The starting design is a nanobody of 113 residues, modelled lying against the strands of an archease domain-containing protein from Bacteria division WOR-3. All structures and changes in binding here come from computation, not experiment.

Target: MRPPHRQLNHTSDLKVEIFGRTLAELFTNAAFCLFDLMLDRSQLKVTKTRIVELTAPNLAELFLDWLRELLFLFSAHSFAVARAELIEFSETEPFRLTARLHGEDYDPARHGLKIEIKVPTYHQYRLESTTNGYLATVIFDI

Starting nanobody: DVQLQASGGGSVQAGGSLRLSCVASQNISRFISLGWYRQVPGSQRERVALIADDDTFYAGSVEGRFTISRDNAKNSIYLQMNNLKPEDSAVYYCRAFNGYAYWGQGTQVTVSS

Structure prediction before any mutation:
């Protein structure tokens, strides 16, 4: 006899690996990666810039705060990032960055939405050096 | 290798002005950004001003009083400091960034009441 009902709680998540030859490249690749996953990049133009300034107690927290800020600008301010340029970056205390974000206002009809990435999580989060650079492993809520 | 030589510090009364200079050993047009930072004993070094292409950035406490500039022909970075206050007293360091940070040795600024 089958059980009469089963509750299906389904939380989708997305595991992403992001690589850079340097920490600065890792951060700029992360910005590219997020918007390449979410949007049709072939339709993304650069007509605006925005400045982001962040500080954090360590590099691992700085990277998560970077991802949060990029996703926040998209979700709350409708800003679609085509690329990021680090103009200040500290790999030691005080851990900080200043970035110029190049992109435009999000247009759902033109840019679409392939997947909506909501927030990064601490679950299985790693930022580690490798032989050839740096690797970040992040699980996002979608 | 990049070397930065900061100068122009000194003692001044509140309300006065100073101009800091920093000479680089290499062409400063190679750097993504150039900046001035300051530190008082027992505190972390804080950003005062940053210039990247046409964009300038200032700490809130100095905005409207300090101006960062550069002269590519002289490989020099400047900080014009006007209406100085005692809380501006610190060692000032210039910085050049190209993915890696290069620092000057610092120059002392002392502002008396």
């Amino acid at each position: 006899m089958r059980p009469p009902h089963r509750q299906l709680n389904h939380t989708s998540d997305l595991k992403v690996e992001i690589f850079g030859r340097t920490l600065a490249e890792l951060f700029t690749n992360a910005a590219f990666c997020l918007f390449d996953l979410m949007l049709d990049r072939s339709q993304l133009k650069v007509t605006k810039t925005r400045i982001v300034e962040l500080t954090a107690p360590n590099l691992a927290e700085l990277f998560l705060d970077w991802l949060r800020e990029l996703l926040f600008l998209f979700s709350a301010h409708s800003f679609a990032v085509a690329r990021a340029e680090l103009i200040e970056f500290s790999e030691t205390e005080p851990f900080r960055l200043t970035a110029r974000l190049h992109g435009e206002d999000y247009d759902p009809a033109r840019h679409g939405l392939k997947i909506e990435i909501k927030v990064p999580t601490y679950h299985q989060y790693r930022l580690e050096s490798t032989t050839n650079g740096y690797l970040a492993t992040v699980i996002f809520d979608i | 290798d990049v070397q930065l030589q900061a100068s122009g510090g000194g003692s001044v009364q509140a309300g006065g002005s100073l101009r800091l200079s920093c000479v680089a050993s290499q062409n400063i047009s190679r750097f993504i950004s150039l900046g001035w930072y300051r530190q008082v004993p027992g505190s972390q070094r804080e950003r005062v001003a940053l210039i990247a292409d046409d964009d300038t950035f200032y700490a809130g406490s100095v905005e409207g009083r300090f101006t960062i500039s550069r002269d590519n022909a002289k490989n020099s970075i400047y900080l014009q400091m006007n209406n100085l206050k005692p809380e501006d007293s610190a060692v000032y360091y210039c910085r050049a960034f190209n993915g890696y940070a290069y620092w000057g040795q610092g120059t002392q600024v002392t502002v008396s009441s």

Numbering runs sequentially along each chain, without an antibody scheme. The binder's I32 and S33 in CDR1, A52 and F57 in CDR2, and F97 in CDR3 gather around the target's I87. From the framework, Y37 hydrogen-bonds to target E88, and R47 forms salt bridges with target E53 and E88. The binder's D53 and D55 pair with target R100. Each trial changes the incumbent, the best design so far.

Trial 1, S33->Y/D55->E, scores far below the starting design. S33 hydrogen-bonds to the backbone of target I87, and D55 pairs with target R100. Tyrosine may be too bulky so near a strand, and glutamate moves the charge outward, but the variant has no reliable placement to test either idea.

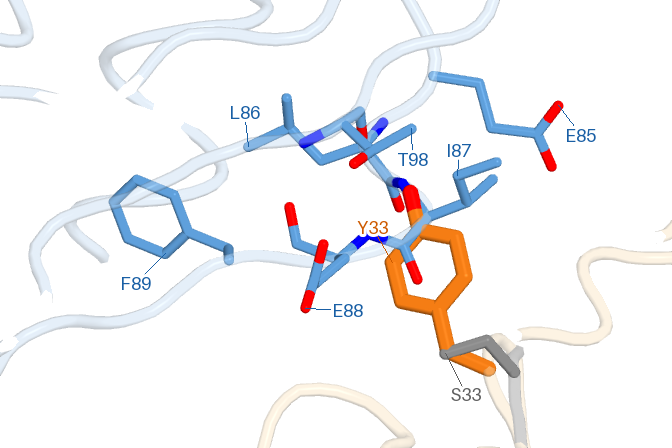
S33->Y is overlaid on the earlier pose near target I87 and E88, with the old side chain gray, the new one orange and target residues blue. These views use one predicted model apiece and draw its polar contacts as dashes; the discussion ignores those that don't recur across predictions.

In trial 2, D53->S/F57->W is predicted to be very harmful. Serine gives up the charge that meets target R100, while tryptophan enlarges a ring resting against target I51, I87 and T98. The model cannot settle on a complex, and the two effects cannot be separated.

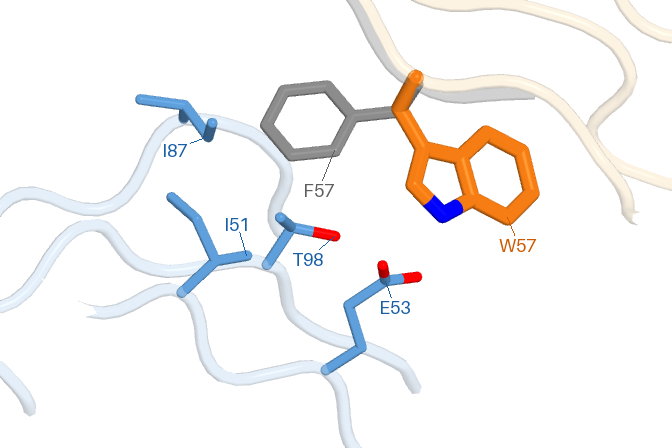
F57->W is overlaid on the earlier pose beside target I51, E53, I87 and T98.

Trial 3 makes I32->F alone, and the result is expected to be a weaker binder. The isoleucine lies against target I87, whereas the phenylalanine variant docks only uncertainly. Both are hydrophobic, so shape may be what matters.

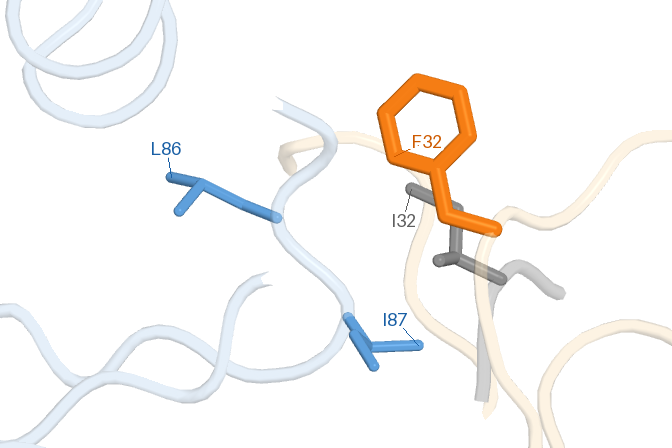
I32->F is shown with target L86 and I87.

With L50->N/D55->G/F57->Y, trial 4 is much less likely to bind, by the model. L50 only grazes target I87 and E88. The other changes remove an acid facing target R100 and add a hydroxyl near the target's isoleucines. No dependable pose emerges to show which matters most.

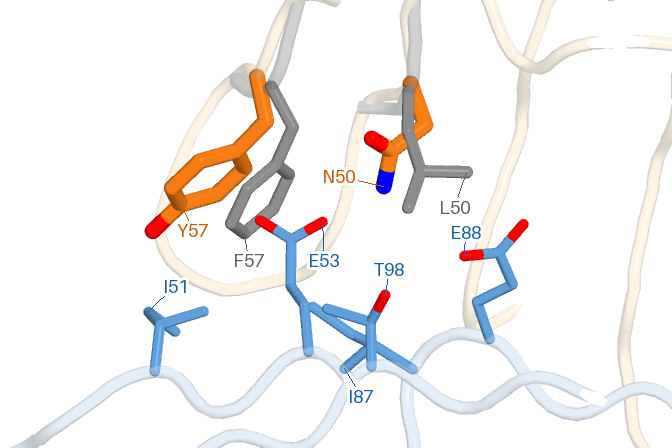
F57->Y and L50->N are overlaid on the earlier pose near target I51, I87 and E88.

Trial 5, L34->M/N98->D, scores above the incumbent and replaces it. Neither position, in CDR1 and CDR3 respectively, keeps contact with the target before or after. Elsewhere, the binder's R47 now leans against target E88, and its R95 gains a hydrogen bond to the backbone of target F89. The effect may be indirect, through loop positioning.

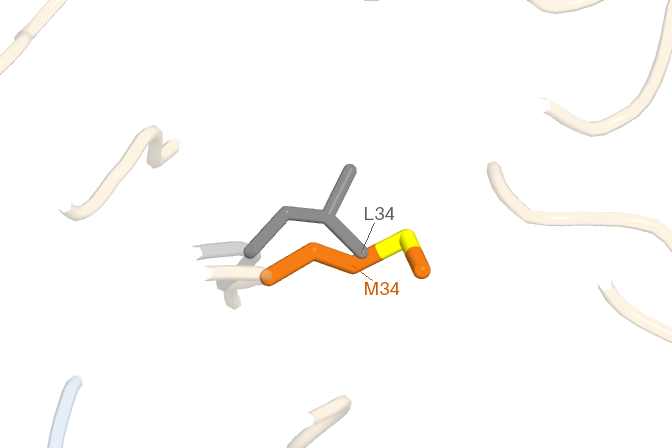
L34->M is shown, with no target residue near enough to draw.

The lone change in trial 6, F57->S, is predicted to be severely harmful. The ring covers target I51 and I87, and with serine the model finds no convincing fit. A small polar side chain probably leaves that hydrophobic patch uncovered.

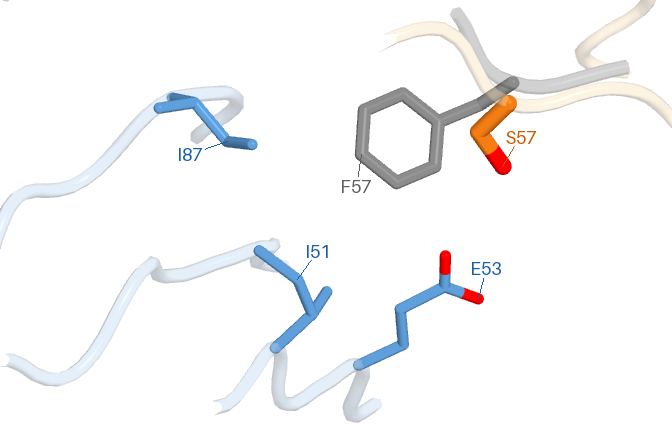
F57->S is shown with target I51, E53 and I87.

Trial 7 combines R30->S/T56->I/F97->W and is expected to be a stronger binder, so all three changes carry forward. Positions 30 and 56 have no lasting target contact in either form. F97 lies along target L86 to F89; tryptophan keeps I87 and F89, reaches the helix residue A24 and hydrogen-bonds to the backbone of L86. Its larger ring and donor NH offer a plausible explanation, though this trial does not isolate it.

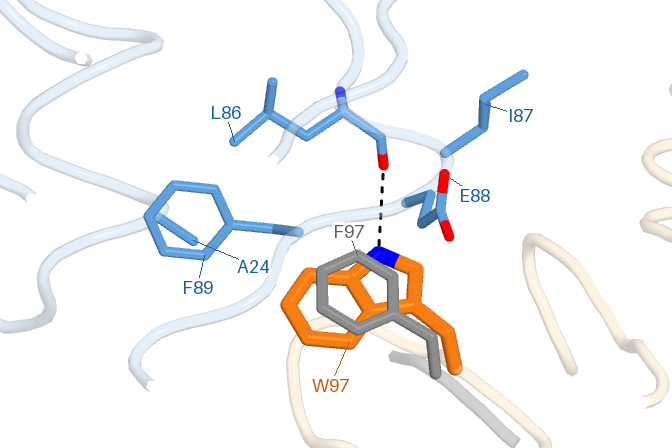
F97->W is shown with target A24 and L86 to F89.

For trial 8, S33->A/A52->L/F57->I scores far below the incumbent and cannot be placed with confidence. Alanine lacks the hydroxyl that binds the backbone of target I87. Leucine may crowd position 52, which touches I87 and holds target R100 through its own backbone. Isoleucine trims the ring at 57. Any of these could contribute.

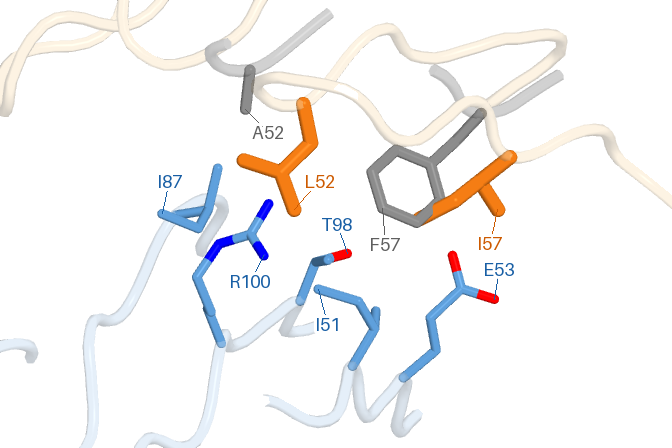
F57->I and A52->L are shown with target I51, I87 and R100.

Trial 9, S33->K/R95->Y, is far less likely to bind, by the model. Both original side chains hydrogen-bond to target backbone, S33 at I87 and R95 at F89. The replacements can also donate hydrogen bonds, but presumably with the wrong reach, and the docking becomes unreliable.

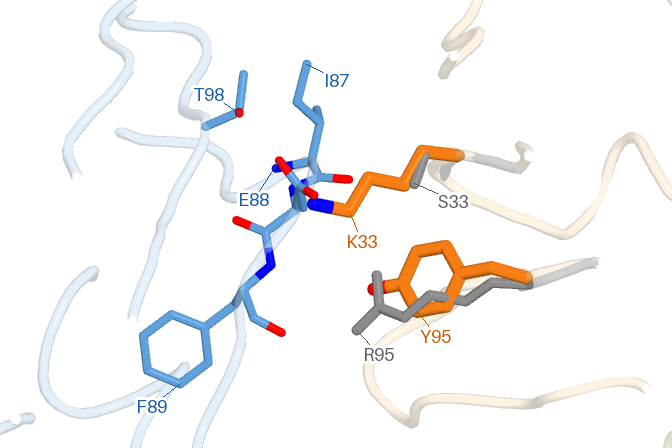
S33->K and R95->Y are overlaid on the earlier pose near target I87, E88 and F89.

In trial 10, I32->V/W97->L is expected to give a much weaker binder. Valine shortens a side chain touching target I87, and leucine lacks the broad ring spanning target A24, I87 and F89. Lost hydrophobic coverage is a reasonable guess, though no trustworthy pose confirms it.

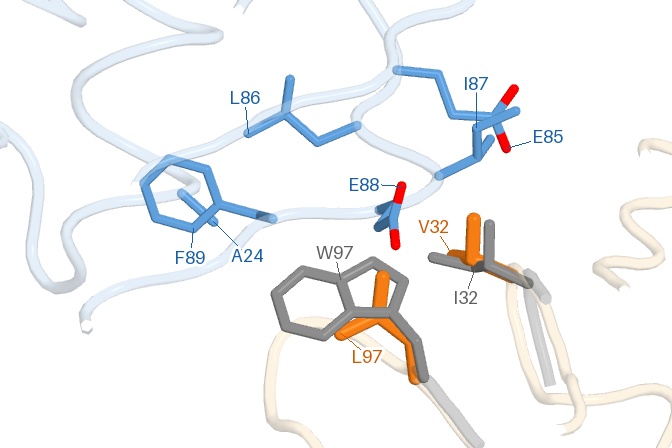
W97->L and I32->V are shown with target A24, L86, I87 and F89.

Trial 11 makes D53->E/D55->N/F57->D in CDR2 and scores far below the incumbent. Of the acids paired with target R100, one grows and the other loses its charge. The new aspartate would face the target's isoleucines and its E53, a likely mismatch, but the arrangement is left unresolved.

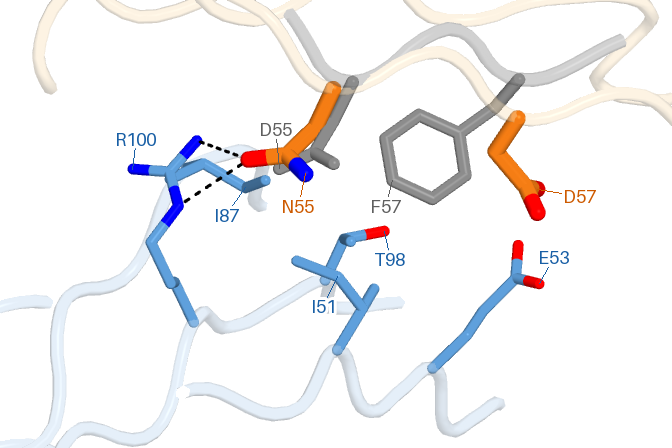
F57->D and D55->N are shown with target I51, E53, I87 and R100.

Trial 12 tests W97->I alone, and it is predicted to be very harmful. Isoleucine touches target E88 and F89 but loses A24, I87 and the hydrogen bond to L86. The binder's S33 gains contact with I87, evidently too little to compensate. Since phenylalanine also served here, a broad aromatic face seems to matter beyond hydrophobicity alone.

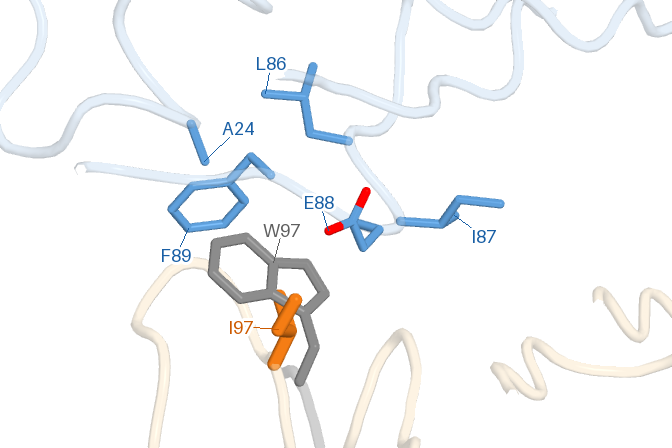
W97->I is shown with target A24 and L86 to F89.

D53->G/F57->I, in trial 13, is predicted to be harmless, scoring about level with the incumbent, which stays. Glycine drops the salt bridge to target R100, and isoleucine only brushes the patch F57 covered. The binder's L50 now meets target T98, while W97 trades A24 and its hydrogen bond for contact with L86 and E88. This repacking may compensate; at least in combination, neither D53 nor the ring at 57 is indispensable.

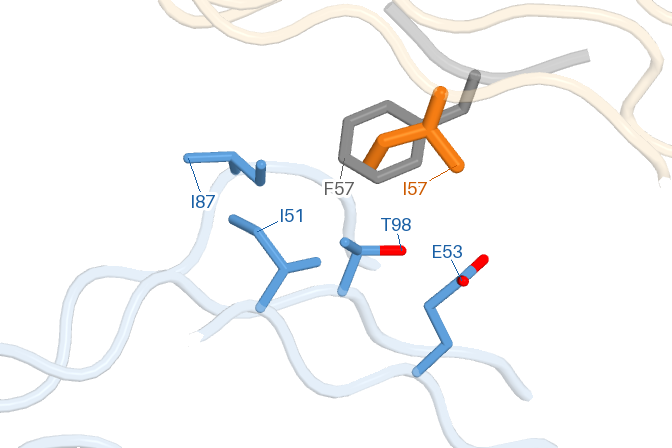
F57->I is shown with target I51, E53, I87 and T98.

Trial 14, F57->K, is less likely to bind, by the model. Lysine keeps contact with target I51 and E53 and forms a salt bridge with the latter, but leaves I87 and T98. Although the binder's S33 and L50 pick up contact with those residues, an exposed ion pair seems a poor exchange for hydrophobic cover.

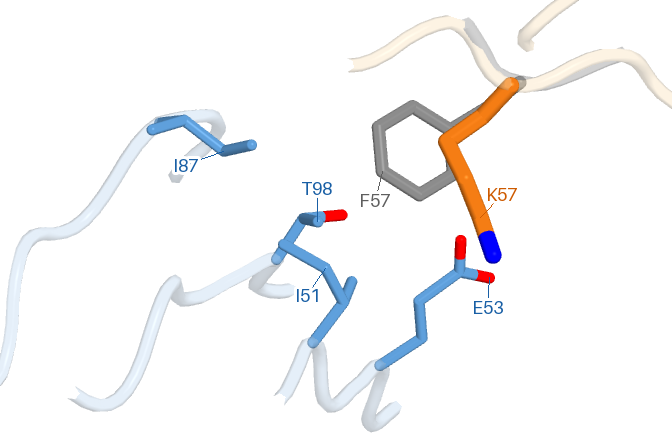
F57->K is shown with target I51, E53, I87 and T98.

In trial 15, Y100->T in CDR3 is predicted to be helpful and joins the incumbent. Neither side chain holds a contact with the target. The binder's W97 now rests against target L86 instead of hydrogen-bonding to it, so that bond appears optional. The contacts do not clearly explain the gain.

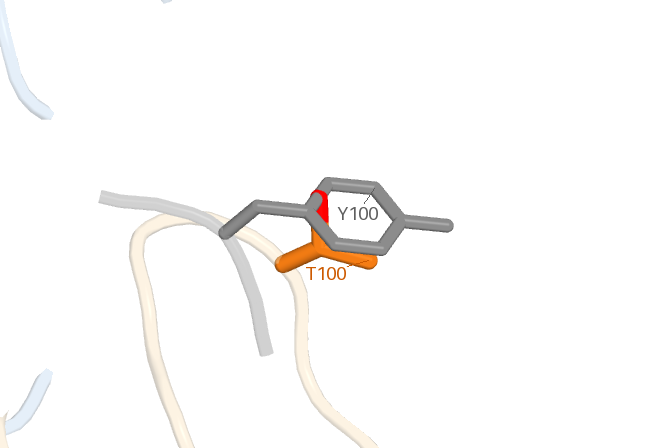
Y100->T is shown, with no target residue near enough to draw.

Trial 16, S33->H/A52->E/W97->M, scores far below the incumbent and has no well-defined pose. Histidine replaces the small donor to the backbone of target I87, glutamate puts a charge beside that hydrophobic residue, and methionine removes the ring covering target A24 and L86 to F89. Their separate costs are unknown.

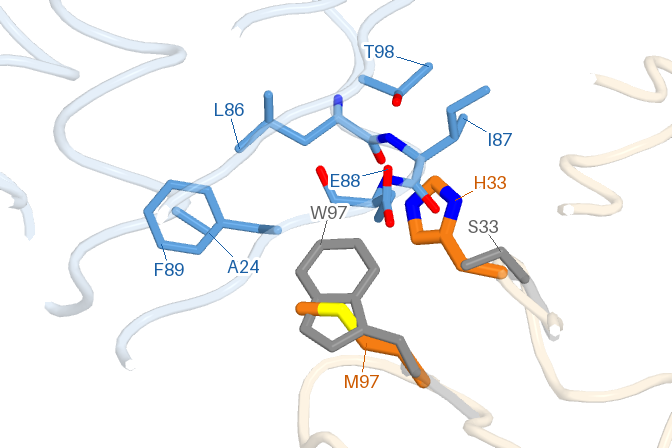
W97->M and S33->H are overlaid on the earlier pose near target A24 and L86 to F89.

The best design overall comes from trial 15 and carries R30->S/L34->M/T56->I/F97->W/N98->D/Y100->T. It scores far above the start, with moderate confidence in its modelled interface, where framework Q44 also hydrogen-bonds to target E93.

Final nanobody: DVQLQASGGGSVQAGGSLRLSCVASQNISSFISMGWYRQVPGSQRERVALIADDDIFYAGSVEGRFTISRDNAKNSIYLQMNNLKPEDSAVYYCRAWDGTAYWGQGTQVTVSS

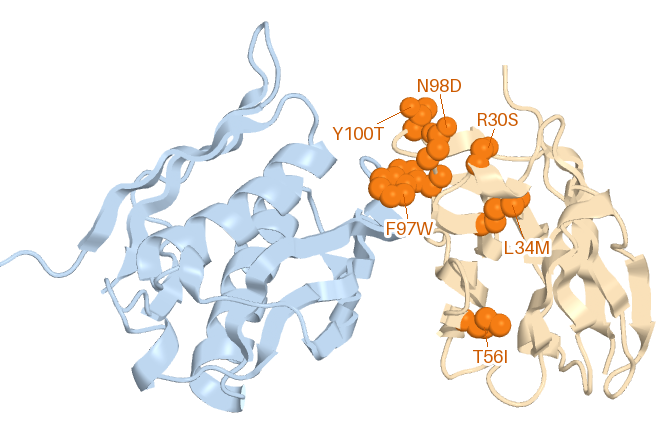
The final complex shows the target in pale blue, the binder in pale orange and side chains changed from the start as orange spheres.

For this target, the predictions favor hydrophobic cover around I87, with backbone hydrogen bonds along its strand. On the binder, that means a broad aromatic at 97, tryptophan in the best design, spanning target A24 and L86 to F89. It also means isoleucine rather than phenylalanine at 32, and a hydrophobic side chain at 57, where phenylalanine covers target I51 and I87. The small S33 and A52 and the donor R95 appear worth keeping, though they were changed only in combinations.

Around this core, the modelled interface has the binder's Y37 and R47 meeting target E88, R47 also meeting target E53, and acids facing target R100, of which D53 can be spared in at least one setting. The predictions argue against small polar or charged residues at 57 and non-aromatic ones at 97, while leaving room for gains at loop positions that do not touch the target.